A small, lysine-rich protein poses an awkward chemical problem: a binder has to find nonpolar surface to bury without stranding the charged groups around it. The target here was a type II toxin-antitoxin system mRNA interferase toxin of the RelE/StbE family, from the Patescibacteria group, and the binder was a 116-residue nanobody. All structures and binding effects below came from computation rather than experiment.

Target sequence: MEIILSHDASKQYKRLPISDKTKINKKLITLYQDPYGGKKLAGELEGIRSLRVWPYCILYAINKKTNMVEMHKIAHRQSVYK

Starting nanobody: EVQLQASGGGLVQAGGSLRLSCAASRSIRSAIELGWYRQAPGKQRELVASIFSDGSTEYPDSVKGRFAISRDNAENTVYLQMNSLKPEDTAVYYCNTDYVILGDFWGQGTQVTVSS

Predicted starting complex, target first:
């Protein structure tokens, strides 16, 4: 499966410090091996998965029709849960 | 590794149009950002157009309304349509692809010269 980023996720990724990009890249590599590894969310976020990379969360979906992981957001954990 | 081949430059009169092409050796579908940059002699390289994986685009004010970036994922090609060209648009134009994990890659550039 390929990973594609939304406009928002792309901008969030590009603004990250190099050290955070390194951590995020390591976690994203695990999605190539297991796209279903993130926590499955419920309710209005049904079909969205969360992958934790302190201090961030990656929100993504799996599009089975296109065989792609679609990253929607890379958000700081404080802003996501509060 | 991604190789980029930019083409379509040349000499054009002010008010004219050119279409630049950038062929990529790898799928551009997963690129987080595809872009065109330009550099005139003695100036810094500047962004002139970006397109993201969701199809959204960004332009600086200097070219907004005159330039249009597009992508053809099936052909692994990015385009820059340049209309209403001005002498100040004269530069070497470079295409760029930015991939998550892999990083960014640059083409060798194509010369655009706009005569008054």
């Amino acid at each position: 499966m390929e990973i594609i980023l939304s406009h928002d996720a792309s901008k969030q990724y590009k603004r990250l410090p190099i050290s955070d990009k390194t951590k995020i890249n390591k976690k994203l590599i695990t999605l190539y091996q297991d796209p279903y590894g993130g926590k499955k969310l419920a309710g209005e976020l049904e079909g969205i998965r969360s992958l934790r990379v302190w201090p961030y969360c990656i929100l993504y979906a799996i599009n089975k029709k296109t065989n792609m992981v679609e990253m929607h957001k890379i958000a700081h954990r404080q802003s996501v849960y509060k | 590794e991604v190789q980029l081949q930019a083409s379509g430059g040349g000499l054009v009169q002010a008010g004219g149009s050119l279409r630049l092409s950038c062929a990529a050796s790898r799928s551009i579908r997963s690129a987080i950002e595809l872009g065109w940059y330009r550099q005139a002699p003695g100036k810094q390289r500047e962004l002139v157009a970006s397109i993201f994986s969701d199809g959204s685009t960004e332009y600086p004010d200097s070219v907004k309304g005159r330039f249009a970036i597009s992508r053809d994922n099936a052909e692994n090609t990015v385009y820059l349509q340049m209309n209403s060209l001005k002498p100040e648009d004269t530069a070497v134009y470079y295409c760029n692809t930015d991939y998550v994990i892999l990083g960014d890659f640059w083409g060798q550039g194509t010369q655009v010269t706009v005569s008054s």

Numbering runs sequentially along each chain, not by an antibody scheme. Replacements are always in the nanobody, and each mutant was built from and compared with "the parent", the best design up to that point. The first parent was the starting nanobody, which had no reliably modelled binding mode.

## Mutant 1

S53→D reduced predicted binding. This put a negative charge into CDR2 in place of a small hydroxyl group. Neither version docked convincingly, so no contact could explain the drop, and serine stayed.

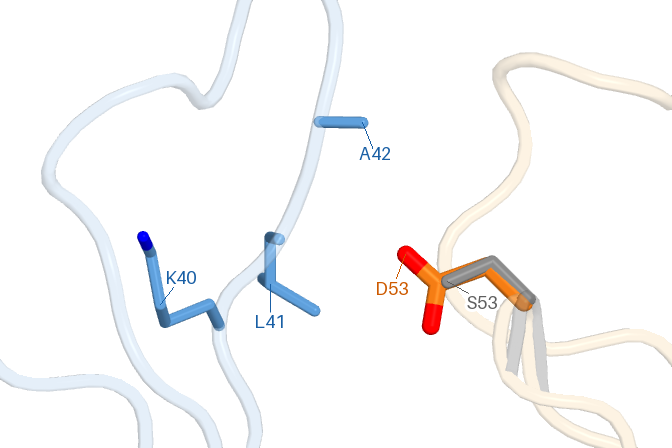
S53→D near target K40, L41 and A42, with the old binder laid onto the new pose; in the close-ups the old side chain is gray, the new one orange and target residues blue. Throughout, dashed lines are the polar contacts of just the one model drawn; the discussion ignores those that don't recur across predictions.

## Mutant 2

With E33→D/F52→H/I101→V, predicted affinity fell. The replacements shortened an acid in CDR1, made a CDR2 ring more polar and trimmed a hydrophobic side chain in CDR3. The placement remained uncertain, leaving their separate roles unknown, and none was kept.

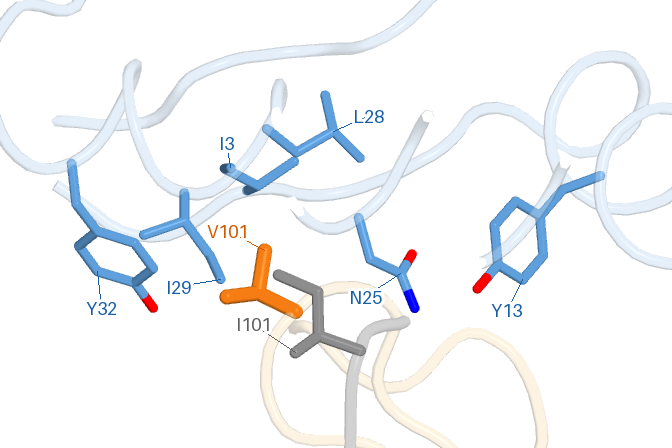
I101→V with target I3, Y13, N25, L28, I29 and Y32.

## Mutant 3

I101→V alone also had a negative predicted effect. Removing one carbon from this CDR3 side chain was thus enough to set the design back, although there was no trustworthy structure to show why. Isoleucine was retained.

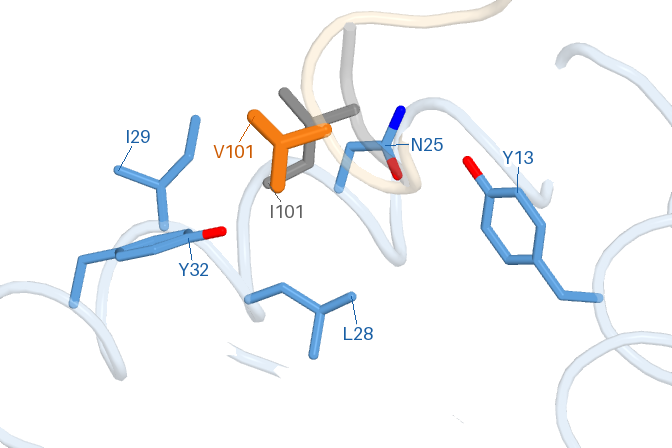
I101→V with target Y13, N25, L28, I29 and Y32.

## Mutant 4

I32→V/I101→V was predicted to impair binding. It added the same trim in CDR1, again without a well-defined complex. Since I101→V was unfavorable by itself, this said little about binder position 32. The parent did not change.

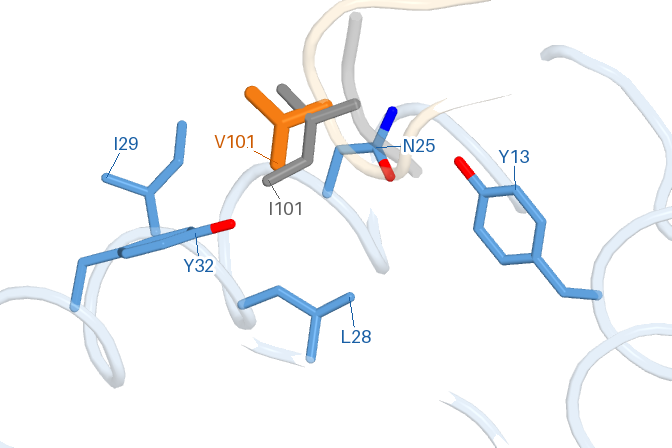
I101→V beside target Y13, N25, L28, I29 and Y32.

## Mutant 5

S30→T/S56→N/D98→E improved predicted binding. A credible complex emerged, with T30 in CDR1 against target E2, N56 in CDR2 against target H7, and E98 in CDR3 forming salt bridges to target K14 and K21.

Glutamate reaches one carbon farther than aspartate, which may have brought its charge within range of those helix lysines. The replacements came together, however, so none could take the credit alone. This mutant became the parent.

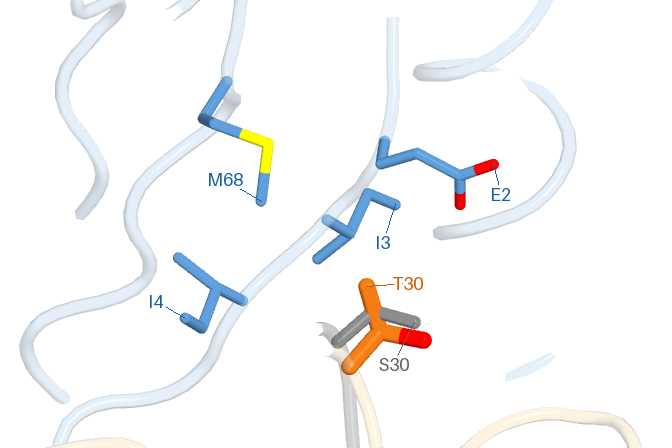
S30→T with target E2, I3, I4 and M68.

## Mutant 6

Predicted affinity rose sharply with D54→Y. The CDR2 aspartate had touched target H7 and hydrogen-bonded to its backbone. Tyrosine instead lay along target I4, L5 and S6, the end of the first strand and the loop after it.

A broad ring probably covered this partly nonpolar stretch better than a small carboxylate, which is costly to pull out of water. The gain came even though binder R29 lost contact with target M68 and binder S53 lost its hydrogen bond to the target L5 backbone. Y54 was carried forward.

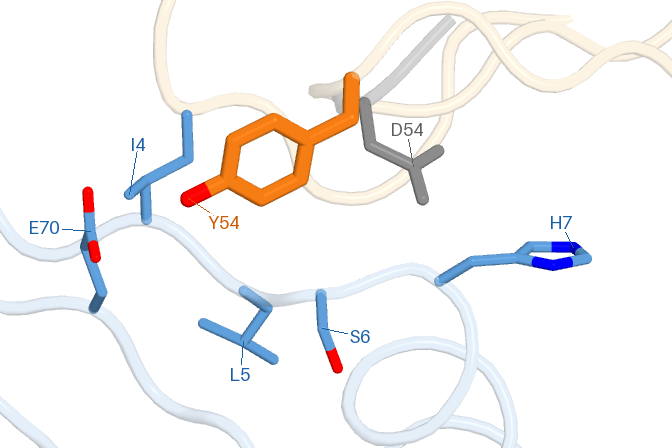
D54→Y with target I4, L5, S6, H7 and E70.

## Mutant 7

Y54→G/Y99→K left predicted affinity much lower. Glycine gave up the ring's packing on target I4, L5 and S6. In CDR3, Y99 had only grazed target Y13, and lysine found no lasting partner.

Binder E58 also lost its hydrogen bond to target H7. In return, binder I32 gained contact with target S10 and K14, and S53 regained its backbone bond, but these did not compensate. Losing the ring was the likelier cause, though an extra positive charge near a basic target may have contributed. Both tyrosines stayed.

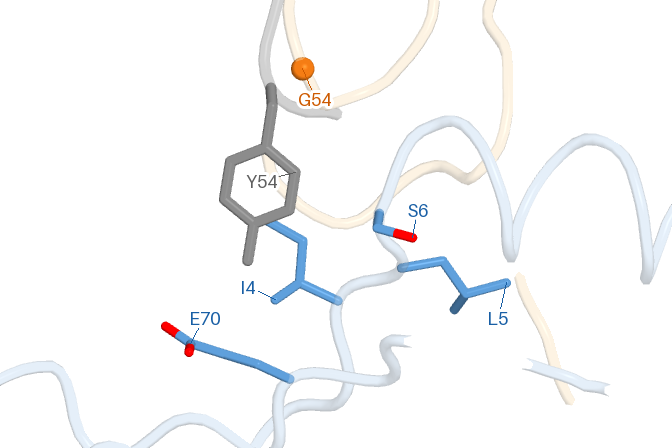
Y54→G with target I4, L5, S6 and E70.

## Mutant 8

The predicted effect of S53→V/N56→T/I101→W was strongly negative. In the parent, S53 rested on target I4 and N56 on target H7. I101 nestled against target N25, I29 and Y32 on a helix, with its backbone hydrogen-bonded to N25.

The mutant no longer had a dependable binding mode. Tryptophan may have been too bulky for that helix face, or branched valine may have crowded the strand, but these possibilities could not be separated. It was discarded.

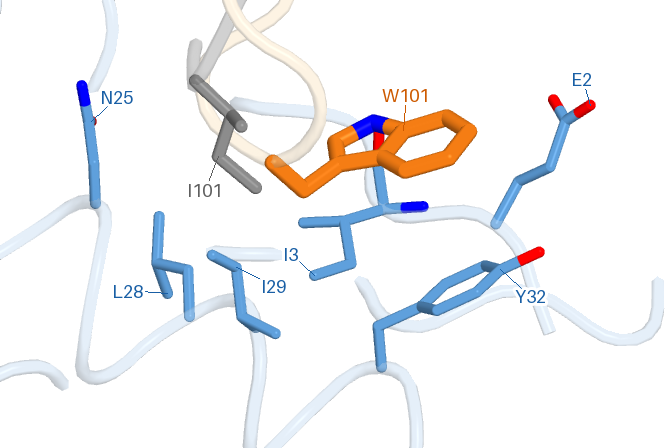
I101→W with target E2, I3, N25, L28, I29 and Y32.

## Mutant 9

S53→A/V100→L was predicted to improve binding. Alanine kept serine's contact with target I4 while shedding the hydroxyl. In CDR3, leucine retained valine's contacts with target L5, Y13 and L28 and also reached target I3, plausibly filling the hydrophobic patch between strand and helices more fully.

Elsewhere, binder R29 returned to target M68 and binder I32 added target S10 and K14, while I101 lost its backbone bond to target N25. Neither replacement was tested alone, and both passed into the new parent.

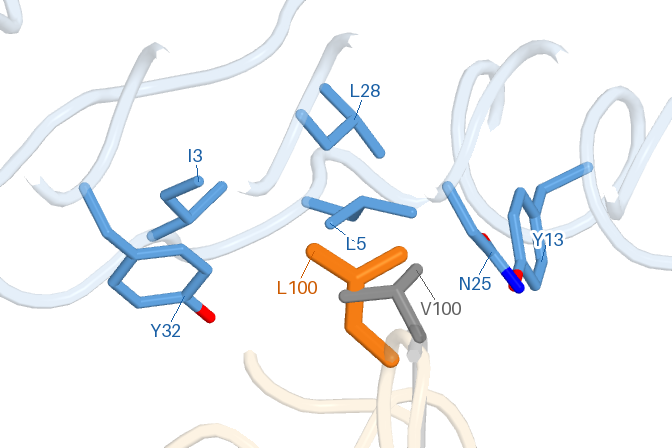
V100→L with target I3, L5, Y13, N25, L28 and Y32.

## Mutant 10

Predicted binding was greatly reduced by I32→E/N56→V/E98→N. The parent's I32 sat among target L5, S10, Y13 and K14, its N56 touched target H7, and its E98 paired with target K14 and K21.

The mutant could not be placed with any certainty. Burying a carboxylate where isoleucine had packed was a plausible penalty, even with a lysine nearby, but the loss of the salt bridges and of the amide at 56 could also have mattered. Nothing was kept.

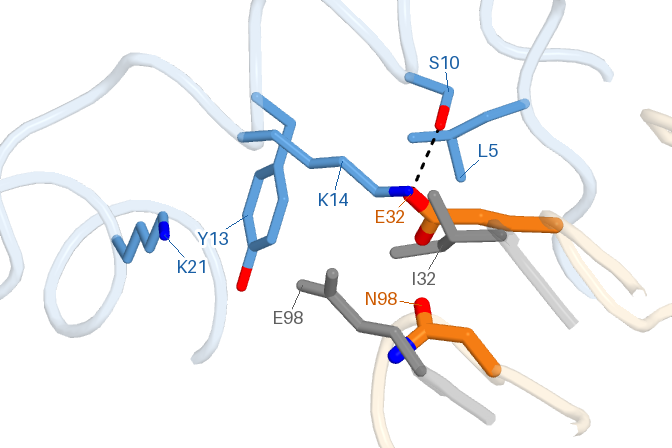
I32→E and E98→N with target L5, S10, Y13, K14 and K21.

## Mutant 11

With I32→L/Y54→D/E58→D, predicted affinity fell steeply. Leucine held on to target L5, S10 and Y13 and added a backbone hydrogen bond to S10, but lost K14. D54 left target I4 and L5, touching S6 and H7 and bonding to the H7 backbone. The shorter D58 in CDR2 kept the salt bridge to target K11 but not the hydrogen bond to H7.

Binder E98 gained some packing on target K14. Still, this mutant reversed the large gain of mutant 6, so the missing tyrosine probably explained much of the drop. The parent stood.

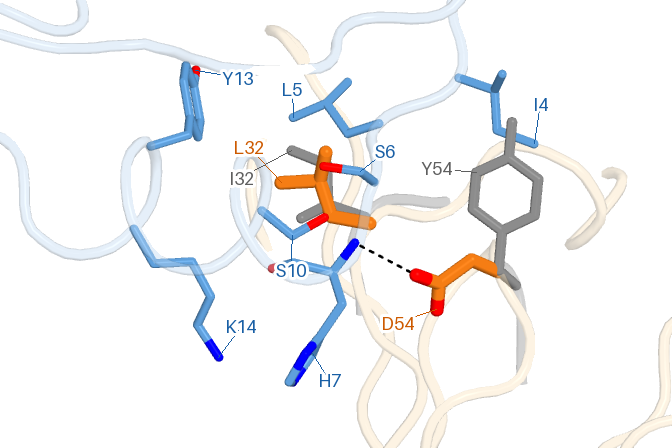
I32→L and Y54→D with target I4, L5, S6, H7, S10, Y13 and K14.

## Mutant 12

Y54→D/N56→T/I101→V gave lower predicted affinity. Aspartate merely brushed target H7 in place of the ring's contacts with I4, L5 and S6, while threonine touched H7 as asparagine had. Valine lost target I29 and Y32, lying on N25 and L28 with a backbone hydrogen bond to Y13.

Earlier single replacements had favored both Y54 and I101, so either change could have hurt. The contacts did not clearly explain why the drop was milder than in mutant 11. This mutant was not adopted.

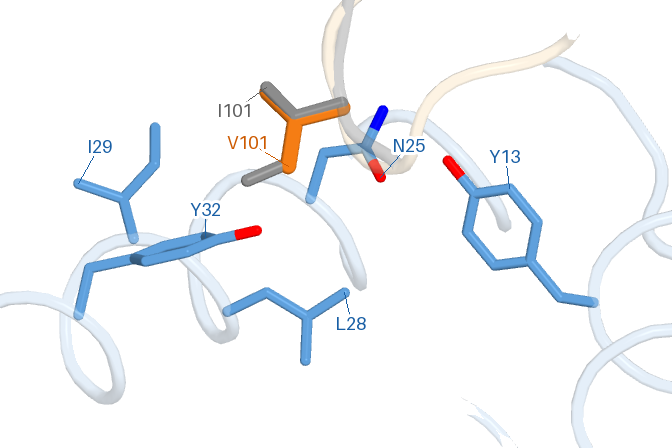
I101→V with target Y13, N25, L28, I29 and Y32.

## Mutant 13

N56→G/E58→Y was predicted to impair binding severely. Both parent residues engaged the start of the target's first helix: N56 leaned on H7, and E58 hydrogen-bonded to H7 and formed a salt bridge with K11.

No reliable complex remained. Glycine offered no side chain and tyrosine no negative charge, so the pair probably removed much of the hold on that helix. N56 and E58 stayed.

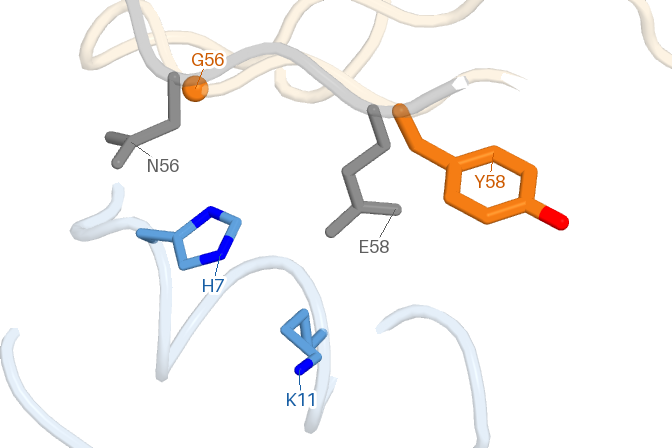
E58→Y and N56→G with target H7 and K11.

## Mutant 14

Predicted binding was essentially unchanged by E98→Y. The salt bridges to target K14 and K21 gave way to ring packing on target Y13 and K14 and a hydrogen bond to K21. Binder I101 gained a backbone bond to target Y13, and binder E33 lost its packing on K14.

A lysine has a nonpolar stem as well as a charged tip, and tyrosine apparently used both well enough to offset the lost charge. With no clear gain, E98 was retained.

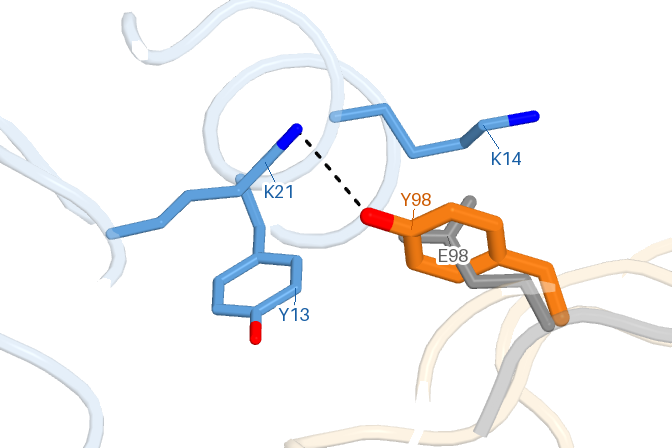
E98→Y with target Y13, K14 and K21.

## Mutant 15

A53→G had a negative predicted effect. Alanine's methyl had pressed on target I4, which glycine hardly reached. Binder R29 lost target M68 and binder I32 lost target K14, while T30 gained contact with target E2 and I101 a backbone bond to target Y13.

The methyl seemed to provide useful packing, and glycine may also have made CDR2 more flexible. Alanine stayed.

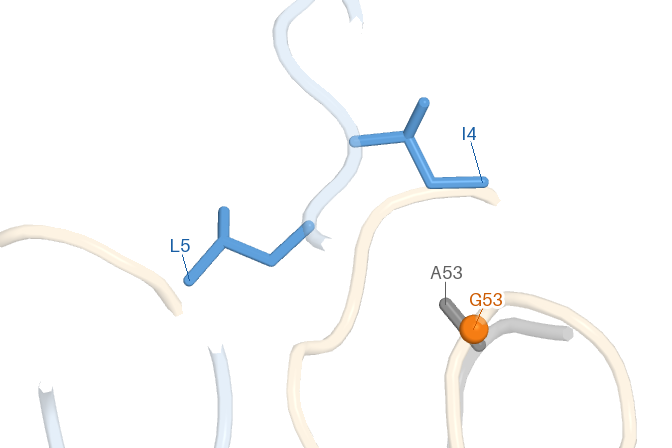
A53→G with target I4 and L5.

## Mutant 16

Predicted affinity was far lower for I32→L/F52→P. In the parent, F52 in CDR2 covered target H7, S10 and K11, next to the patch of target L5, S10, Y13 and K14 under I32.

The mutant had no convincing docked structure. Leucine at 32 had been compatible with one in mutant 11, which cast more suspicion on proline: it removed the aromatic ring and could have distorted the backbone. Neither replacement was kept.

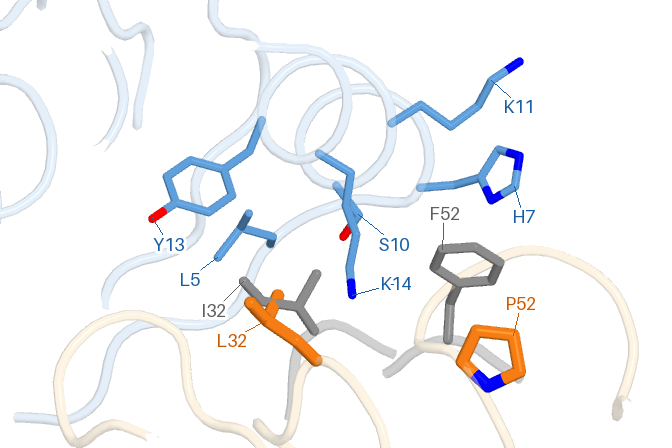
I32→L and F52→P with target L5, H7, S10, K11, Y13 and K14.

## Mutant 17

A53→R/Y54→F/E98→R sharply reduced predicted binding. The parent's contacts from A53 to target I4, Y54 to target I4, L5 and S6, and E98 to target K14 and K21 could no longer be modelled reliably.

Arginine was probably too large at 53 and repelled by the target lysines at 98. Phenylalanine preserved the ring, but in this company it revealed nothing about the value of tyrosine's hydroxyl. The parent was retained.

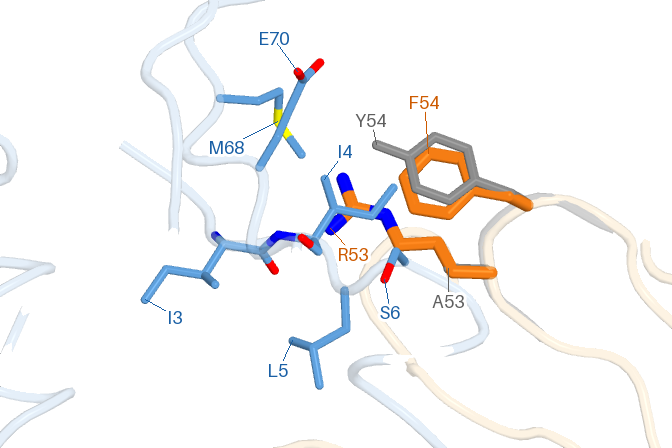
Y54→F and A53→R, laid onto the parent's pose, with target I3, I4, L5, S6, M68 and E70.

## Mutant 18

With R29→N/I101→A, predicted affinity fell. R29 in CDR1 had lain against target M68, whereas asparagine made no persistent contact. A101 kept target N25 but could not reach I29 or Y32. Binder L100 also lost target L5, while T30 gained target I4.

Both shorter side chains gave up nonpolar contact, which probably accounted for the decline. The mutant was set aside.

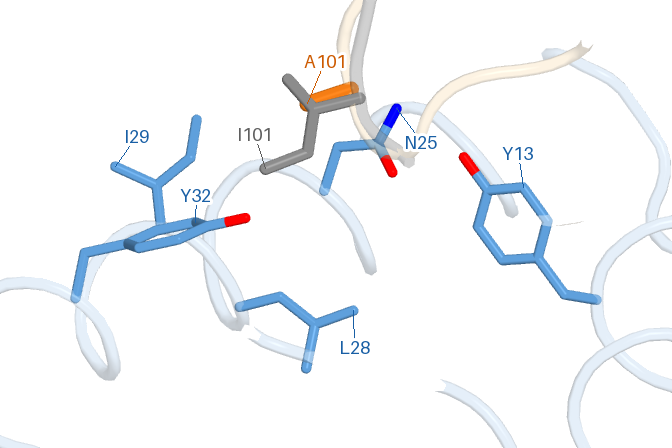
I101→A with target Y13, N25, L28, I29 and Y32.

## What the predictions favored

The best design overall was mutant 9, carrying S30→T/S53→A/D54→Y/S56→N/D98→E/V100→L. Its predicted binding was far better than that of the starting nanobody, and its interface was modelled with confidence.

Final nanobody: EVQLQASGGGLVQAGGSLRLSCAASRSIRTAIELGWYRQAPGKQRELVASIFAYGNTEYPDSVKGRFAISRDNAENTVYLQMNSLKPEDTAVYYCNTEYLILGDFWGQGTQVTVSS

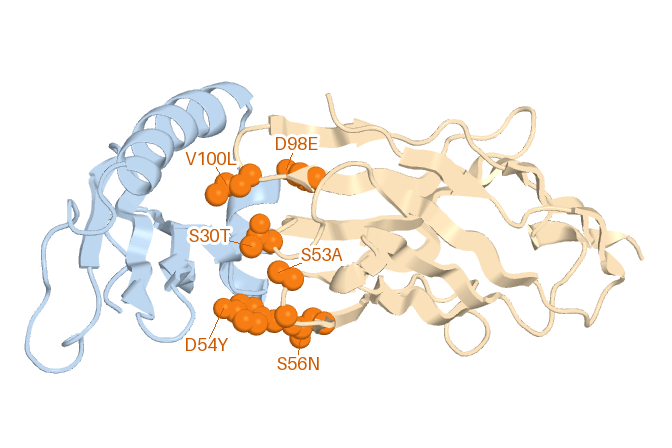
The whole final complex, with the target pale blue, the binder pale orange and side chains that differ from the start as orange spheres.

The predictions favored broad hydrophobic coverage of the target's first strand and neighboring helices. The clearest preference was for tyrosine at binder 54, over target I4, L5 and S6, with a small alanine beside it at 53. Medium-sized aliphatic side chains suited the rest of the patch: binder I32 on target L5, S10, Y13 and K14, binder L100 on target I3, L5, Y13 and L28, and binder I101 on target N25, I29 and Y32. Binder F52 covered the first helix, while R29 and T30 touched target M68 and I3.

Polar residues lined the rim. Binder N56 and E58 met target H7, E58 paired with target K11, and E33 with target K14. At binder 98, facing target K14 and K21, glutamate and tyrosine did about equally well.

Single replacements argued against aspartate at 54, glycine or aspartate at 53, and valine at 101. Combined replacements suggested, less firmly, avoiding bulk at 53 or 101, charge at 32, proline at 52, loss of the acid at 58, and positive charge facing the target's lysines.